# Exploring a nanobody interface with a DUF4325 protein

The target was a DUF4325 domain-containing protein from the PVC group of bacteria, and the sequence used may represent just one domain. Its binding site combined helical surfaces, strands and a short loop.

Target sequence: MNVELRLAQEFGAHLADGEAAARFRLTRIEPYVAISPRITLDFTGVRSANSSFMNALVAGLVEQHGEAALARFVFKGCNPMVRVLVEAAIDLGLQKIEGRIDA

Starting nanobody sequence: QVQLQESGGGLVQAGGSLRLSCAASGQDVIVLGYGWFRQAPGKEREFVALIATIRGSTYYADSVQGRFTISRDNAETTVYLQMNSLKPEDTAVYYCAAIITWPTTRPEAYDYWGQGTQVTVSS

Predicted structure:
Amino acid sequence: MNVELRLAQEFGAHLADGEAAARFRLTRIEPYVAISPRITLDFTGVRSANSSFMNALVAGLVEQHGEAALARFVFKGCNPMVRVLVEAAIDLGLQKIEGRIDA
Amino acid sequence: QVQLQESGGGLVQAGGSLRLSCAASGQDVIVLGYGWFRQAPGKEREFVALIATIRGSTYYADSVQGRFTISRDNAETTVYLQMNSLKPEDTAVYYCAAIITWPTTRPEAYDYWGQGTQVTVSS
Repeated sequence: MNVELRLAQEFGAHLADGEAAARFRLTRIEPYVAISPRITLDFTGVRSANSSFMNALVAGLVEQHGEAALARFVFKGCNPMVRVLVEAAIDLGLQKIEGRIDA
Repeated sequence: QVQLQESGGGLVQAGGSLRLSCAASGQDVIVLGYGWFRQAPGKEREFVALIATIRGSTYYADSVQGRFTISRDNAETTVYLQMNSLKPEDTAVYYCAAIITWPTTRPEAYDYWGQGTQVTVSS
């Protein structure tokens, strides 16, 4: 079962609330990670975002599920600013996995 | 929809060098990796090199390690394969591929493919 989540429908054009992002991740994404071969996060209609939101959403997914889980996530519809934030959040999540080993 | 176009192939003598280019356009999705694959007549398509778009990590097939280098220009959408010390066994059609999930050496995981460019290494 493939899952597609449209973030502008959930949050509107401006992704700023990191607590809401974390709740969305835990309630709308996490239940499907083990059973869905592909989970698409569609940023179509999102005009702006901040690092608080993107880190809670995307870095959180990478922290929770590791590099191997990235084999199932697709990020589409990103304008240039959103794309930079998504990529930075993926990188941050990967760094945090590495840091856990050294904790 | 990602479109990929390879260039830079040709005929070269053993020991020579070639640089392949792959122009990527139409990126509606975040591409997390690019790969170069090759296919000689009568053989299966085999992995050559990959690069992750996050961090720029690279990985090479054992047969090309130390001779080939995959790279990208900075914020651009062009991927390169620098091929040095070419051998006749490197003769193949070379394909650029893009993957919208984390990159791997398995060609069936790649979502978008170029048409290929022929590399012929004569002895």

Numbering runs sequentially along each chain, not by an antibody scheme. Residues belong to the nanobody unless labelled as the target's, and CDR1, CDR2 and CDR3 are its binding loops. All structures and effects came from computation, with nothing measured experimentally. Each variant was built on the best design so far and compared with it; substitutions were carried forward only where stated.

## Ile100 to Leu and Asp111 to Arg

These CDR3 substitutions were predicted to diminish binding. Leu100 packed against target Val74, as isoleucine had. Asp111, however, had formed a salt bridge with target Arg38, and Arg111 put a positive charge there instead, making repulsion the likely cause.

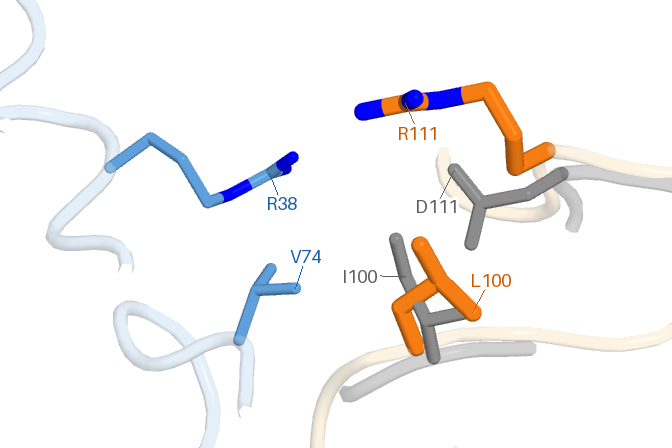
Ile100 to Leu and Asp111 to Arg near target Arg38 and Val74, with old side chains gray, new ones orange and target residues blue. Throughout, dashed lines are the polar contacts of just the one model drawn; the text counts only contacts that most of the models share.

## Arg55 to Gly and Ile100 to Leu

Predicted affinity increased, and this variant became the best design so far. In CDR2, Gly55 gave up arginine's salt bridges to target Asp91 and Glu98 and its packing on target Leu94. Leu100 still met target Val74, while Val29 gained a backbone hydrogen bond to target Arg83. The contacts did not readily explain the gain, though exposed salt bridges often contribute little because water competes for the charges.

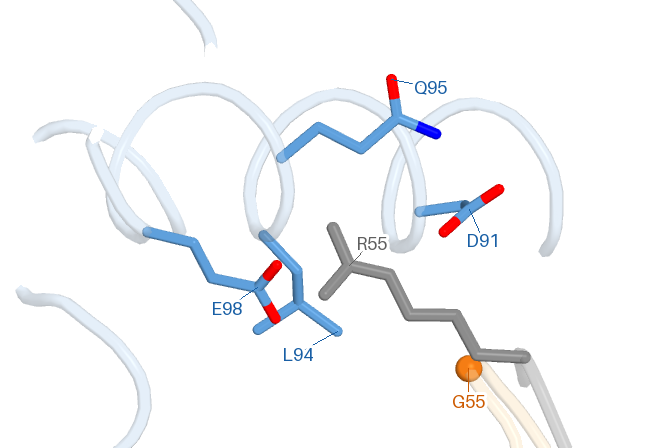
Arg55 to Gly, with target Asp91, Leu94, Gln95 and Glu98.

## Val29 to Ile and Asp111 to Thr

The calculation disfavored this pair. In CDR1, Ile29 reached target Val74 as well as Lys76 but lost the backbone hydrogen bond to target Arg83. Neutral Thr111 could not keep the salt bridge with target Arg38. Either loss may have outweighed the added packing.

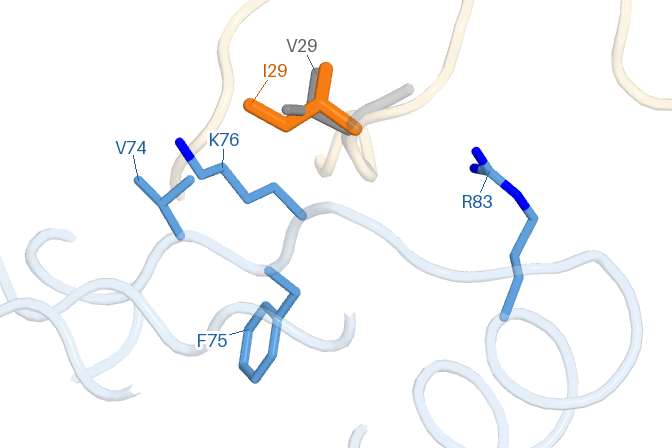
Val29 to Ile, with target Val74, Phe75, Lys76 and Arg83.

## Val31 to Ile and Trp102 to Lys

This variant was predicted to destabilize the complex. Position 31 in CDR1 made no lasting contact with either side chain. In CDR3, Trp102 had lain against target Glu67, Leu70 and Leu94, all in helices. Lysine gained a salt bridge to that glutamate but lost target Leu94, suggesting that a broad ring suited this surface better than a complementary charge.

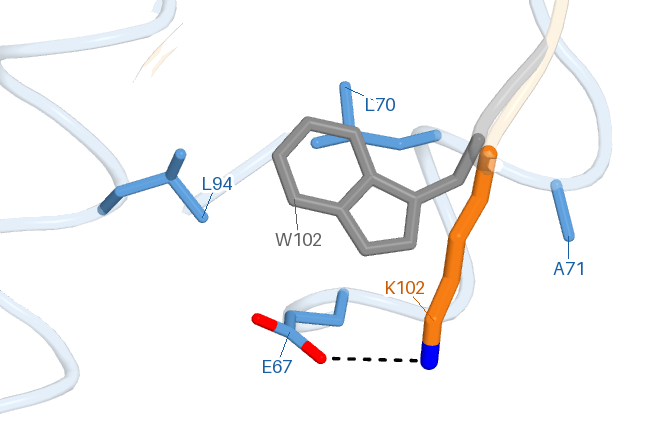
Trp102 to Lys, with target Glu67, Leu70, Ala71 and Leu94.

## Asp28 to Glu and Leu32 to Glu

Predicted affinity fell sharply with these CDR1 substitutions, and no reliable binding arrangement emerged. Asp28 had made a backbone hydrogen bond with target Gly77, and Leu32 had rested on target Leu70. Putting a charge against that leucine was plausibly more disruptive than lengthening an existing acidic side chain.

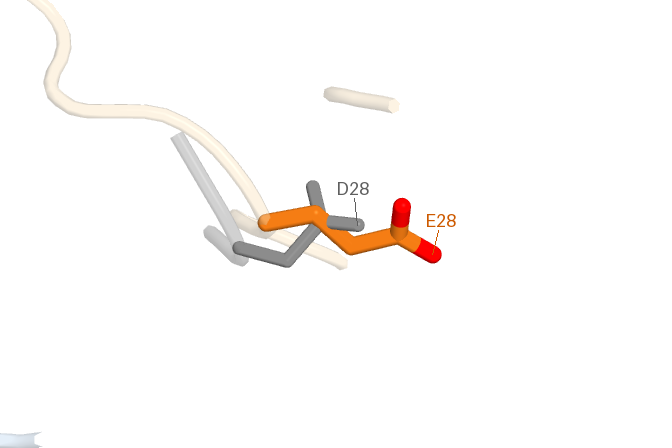
Asp28 to Glu, with no target residue near enough to be drawn.

## Val29 to Tyr and Thr105 to Arg

Together these were predicted to boost binding, and both were carried forward. Tyr29 spanned the target's strand residues Val74 and Lys76, where valine had touched only the lysine. Unlike Ile29, it also preserved the backbone hydrogen bond to target Arg83. Position 105 in CDR3 had no stable contact before or after, so the ring was the likelier contributor, although it was not tested alone.

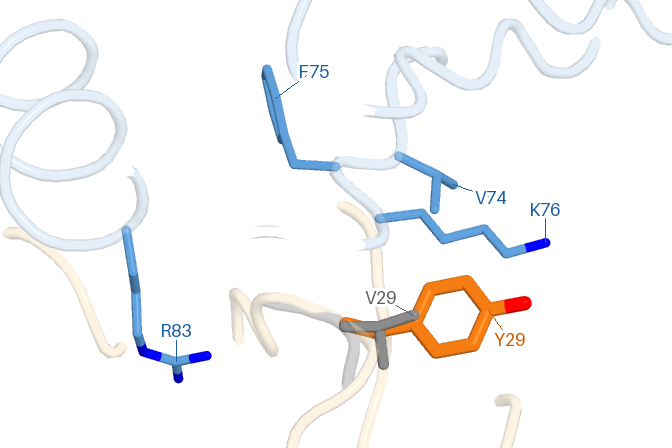
Val29 to Tyr, with target Val74, Phe75, Lys76 and Arg83.

## Ile30 to Leu and Thr104 to His

The variant was inferior by the score. In CDR1, Ile30 had nestled among target Phe75, Cys78, Arg83, Val86 and Glu87, where strand, loop and helix met. Leucine kept the backbone hydrogen bond with target Phe75 but lost target Cys78 and Val86, suggesting a poorer fit from its different branching. Position 104 stayed off the interface, and new contacts from Thr101 to target Arg72 and Trp102 to target Glu67 did not compensate.

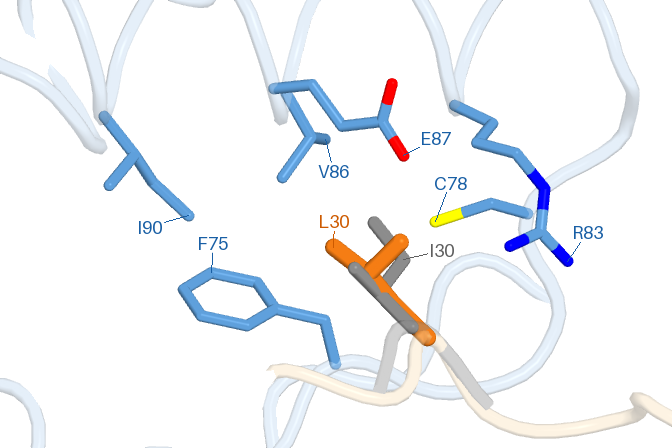
Ile30 to Leu, with target Phe75, Cys78, Arg83, Val86, Glu87 and Ile90.

## Ala52 to Thr and Ile54 to Phe

These CDR2 substitutions lowered predicted affinity. Position 52 made no persistent contact in either form. Phe54 kept isoleucine's packing on the helix bearing target Glu87, Ile90 and Asp91 and added target Leu94, but Ile30 lost touch with target Cys78. The larger ring may have disturbed the neighboring fit.

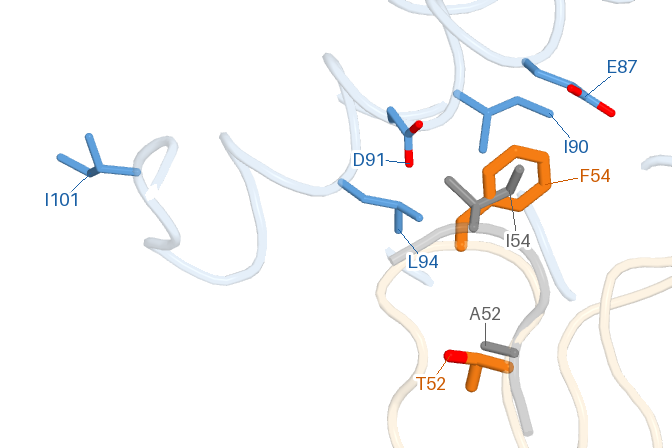
Ile54 to Phe and Ala52 to Thr, with target Glu87, Ile90, Asp91, Leu94 and Ile101.

## Trp102 to Gln and Arg106 to Asn

This CDR3 pair was disfavored by the calculation. Gln102 retained packing and a backbone hydrogen bond with target Leu70 but no longer covered target Glu67 or Leu94. Since position 106 had no steady partner either way, losing the ring was again the probable explanation.

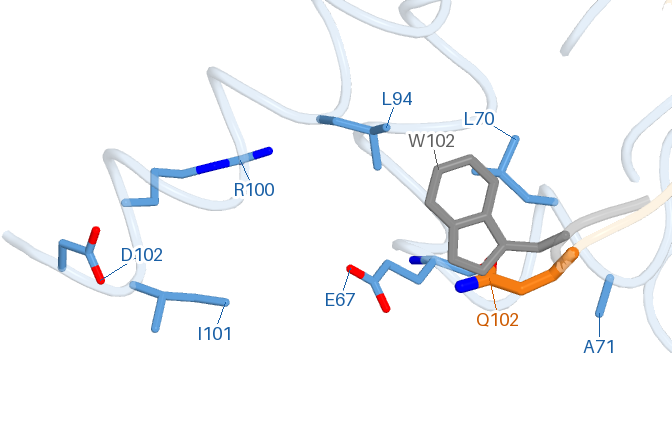
Trp102 to Gln, with target residues including Glu67, Leu70, Ala71 and Leu94.

## Gln27 to Arg and Ile30 to Gln

Binding was predicted to diminish greatly. Position 27 in CDR1 only grazed target Arg83, before and after. Gln30 hydrogen-bonded to that arginine's backbone but lost packing on target Cys78, Val86 and Glu87. The nanobody shifted, and Trp102 lost its backbone bond with target Leu70. A polar amide appeared to be a poor replacement for hydrophobic packing here.

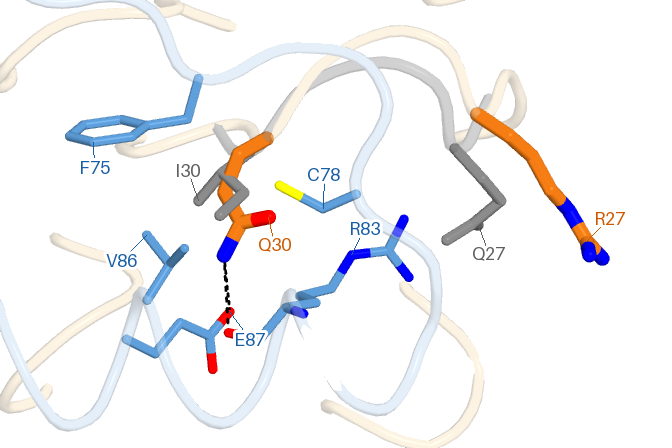
Ile30 to Gln and Gln27 to Arg, with target Phe75, Cys78, Arg83, Val86 and Glu87.

## Tyr59 to Arg and Asp111 to Tyr

Predicted affinity decreased. Position 59 in CDR2 remained without a regular contact, while Tyr111 lost the salt bridge to target Arg38 and found no replacement. With the arginine and threonine variants, this pointed to a preference for negative charge at 111.

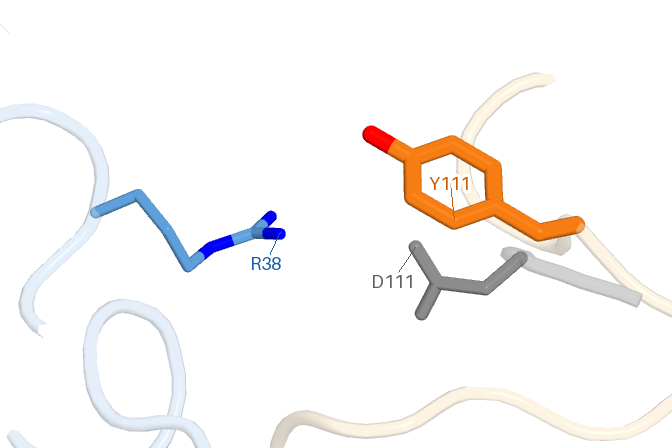
Asp111 to Tyr, with target Arg38.

## Leu32 to His and Leu100 to Glu

The variant was predicted to destabilize the complex severely and could not be placed on the target with confidence. Leu32 and Leu100 had packed on target Leu70 and Val74, respectively. Polar groups shed water at a cost that such nonpolar partners cannot repay, so either substitution could have been responsible.

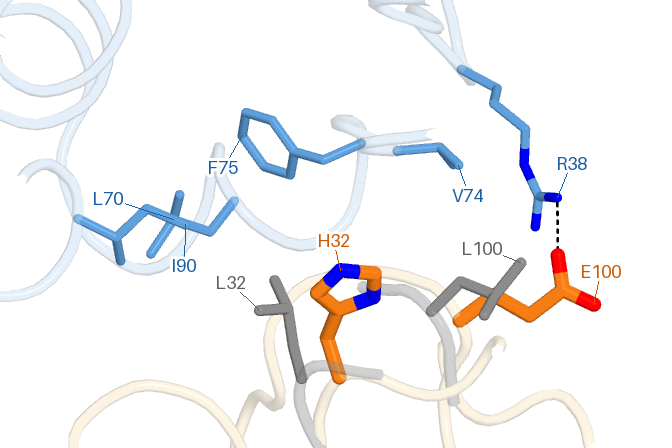
Leu32 to His and Leu100 to Glu, with target Arg38, Leu70, Val74, Phe75 and Ile90.

## Ile30 to Asp and Leu100 to Asn

The calculation strongly disfavored this pair and yielded no dependable bound structure. Short polar side chains replaced the hydrophobic ones that had met target Phe75, Val86 and Val74. Burying aspartate's charge near target Glu87 would probably have been especially costly.

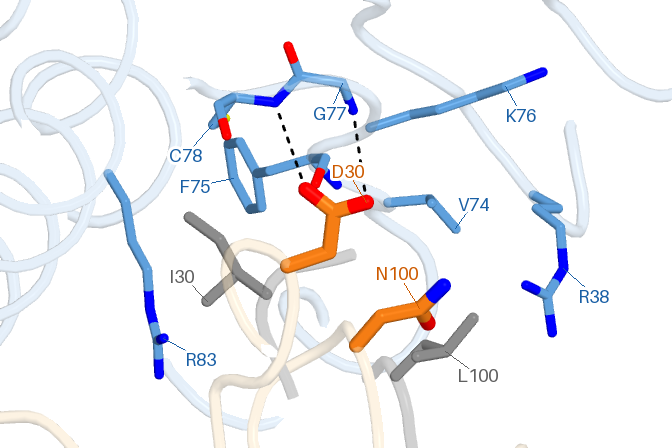
Ile30 to Asp and Leu100 to Asn, with target residues including Val74, Phe75, Cys78 and Arg83.

## Asp28 to Glu and Leu100 to Ile

Predicted affinity was essentially unchanged, and the best design so far stood. Glu28 kept the backbone bond with target Gly77 and added packing on target Lys76, while Ile100 still met target Val74. This tolerance suggested that Glu32 had driven the earlier collapse, and that the gain seen with Gly55 owed little to Leu100.

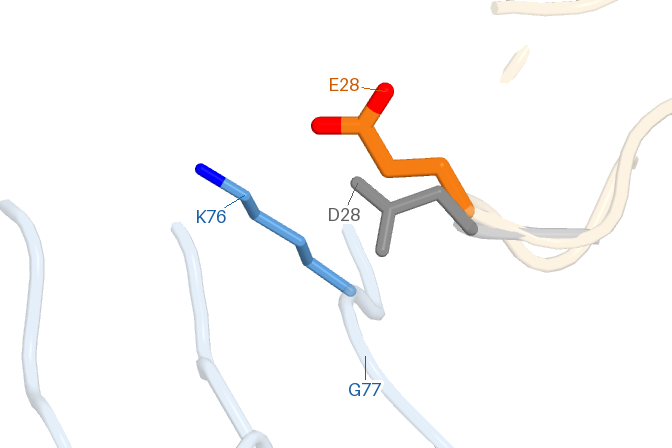
Asp28 to Glu, with target Lys76 and Gly77.

## Asp28 to Trp and Tyr29 to Asp

This variant was far inferior by the score, and its placement was uncertain. Asp29 removed the ring that had covered target Val74 and Lys76, while Trp28 added bulk where the backbone had paired with target Gly77. Their effects could not be separated.

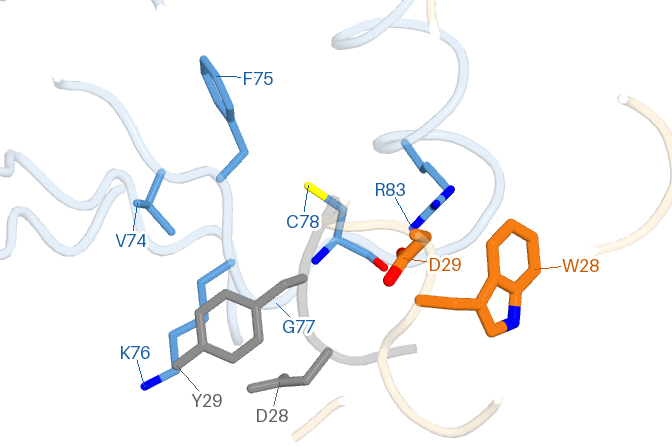
Tyr29 to Asp and Asp28 to Trp, laid onto the earlier design's pose, with target residues including Val74, Lys76, Gly77 and Arg83.

## Asp28 to Glu and Ile30 to Trp

These substitutions were predicted to diminish binding. Glu28 kept its backbone bond, and Trp30 retained all of isoleucine's partners. Elsewhere, Leu32 and Thr101 gained contacts, but Ile54 lost target Asp91, and Trp102 lost target Leu94 and its backbone bond with target Leu70. The bulky ring seemed to fit only at the expense of the other loops.

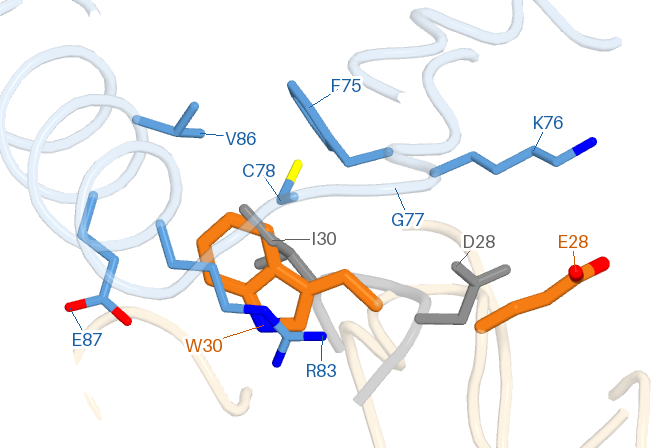
Ile30 to Trp and Asp28 to Glu, with target residues including Phe75, Gly77, Cys78, Arg83 and Val86.

## The final design and what the target prefers

The best design overall carried Val29 to Tyr, Arg55 to Gly, Ile100 to Leu and Thr105 to Arg. The calculation favored it strongly over the start and modelled its interface confidently.

Final nanobody sequence: QVQLQESGGGLVQAGGSLRLSCAASGQDYIVLGYGWFRQAPGKEREFVALIATIGGSTYYADSVQGRFTISRDNAETTVYLQMNSLKPEDTAVYYCAAILTWPTRRPEAYDYWGQGTQVTVSS

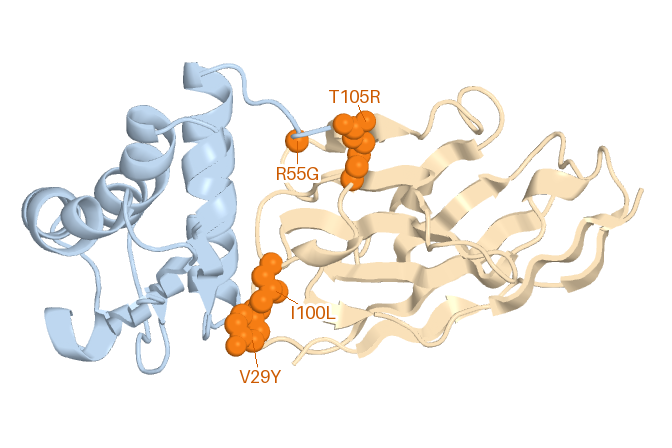
The final complex, with the target pale blue, the nanobody pale orange and side chains that differ from the start as orange spheres.

The predictions favored a CDR1 whose backbone paired with target Gly77 and Phe75, with Asp or Glu at 28, Tyr29 across target Val74 and Lys76, Ile30 between strand and helix, and Leu32 on target Leu70. In CDR2, they favored Ile54 against target Ile90 and did not require salt bridges from position 55. In CDR3, they favored Leu or Ile at 100 on target Val74, Trp102 over target Leu70 and Leu94, and Asp111 opposite target Arg38.

Because substitutions came in pairs, these preferences remain inferences. The calculations argued against polar side chains at 30, 32, 100 and 102, extra bulk at 30 and 54, and removing the negative charge at 111.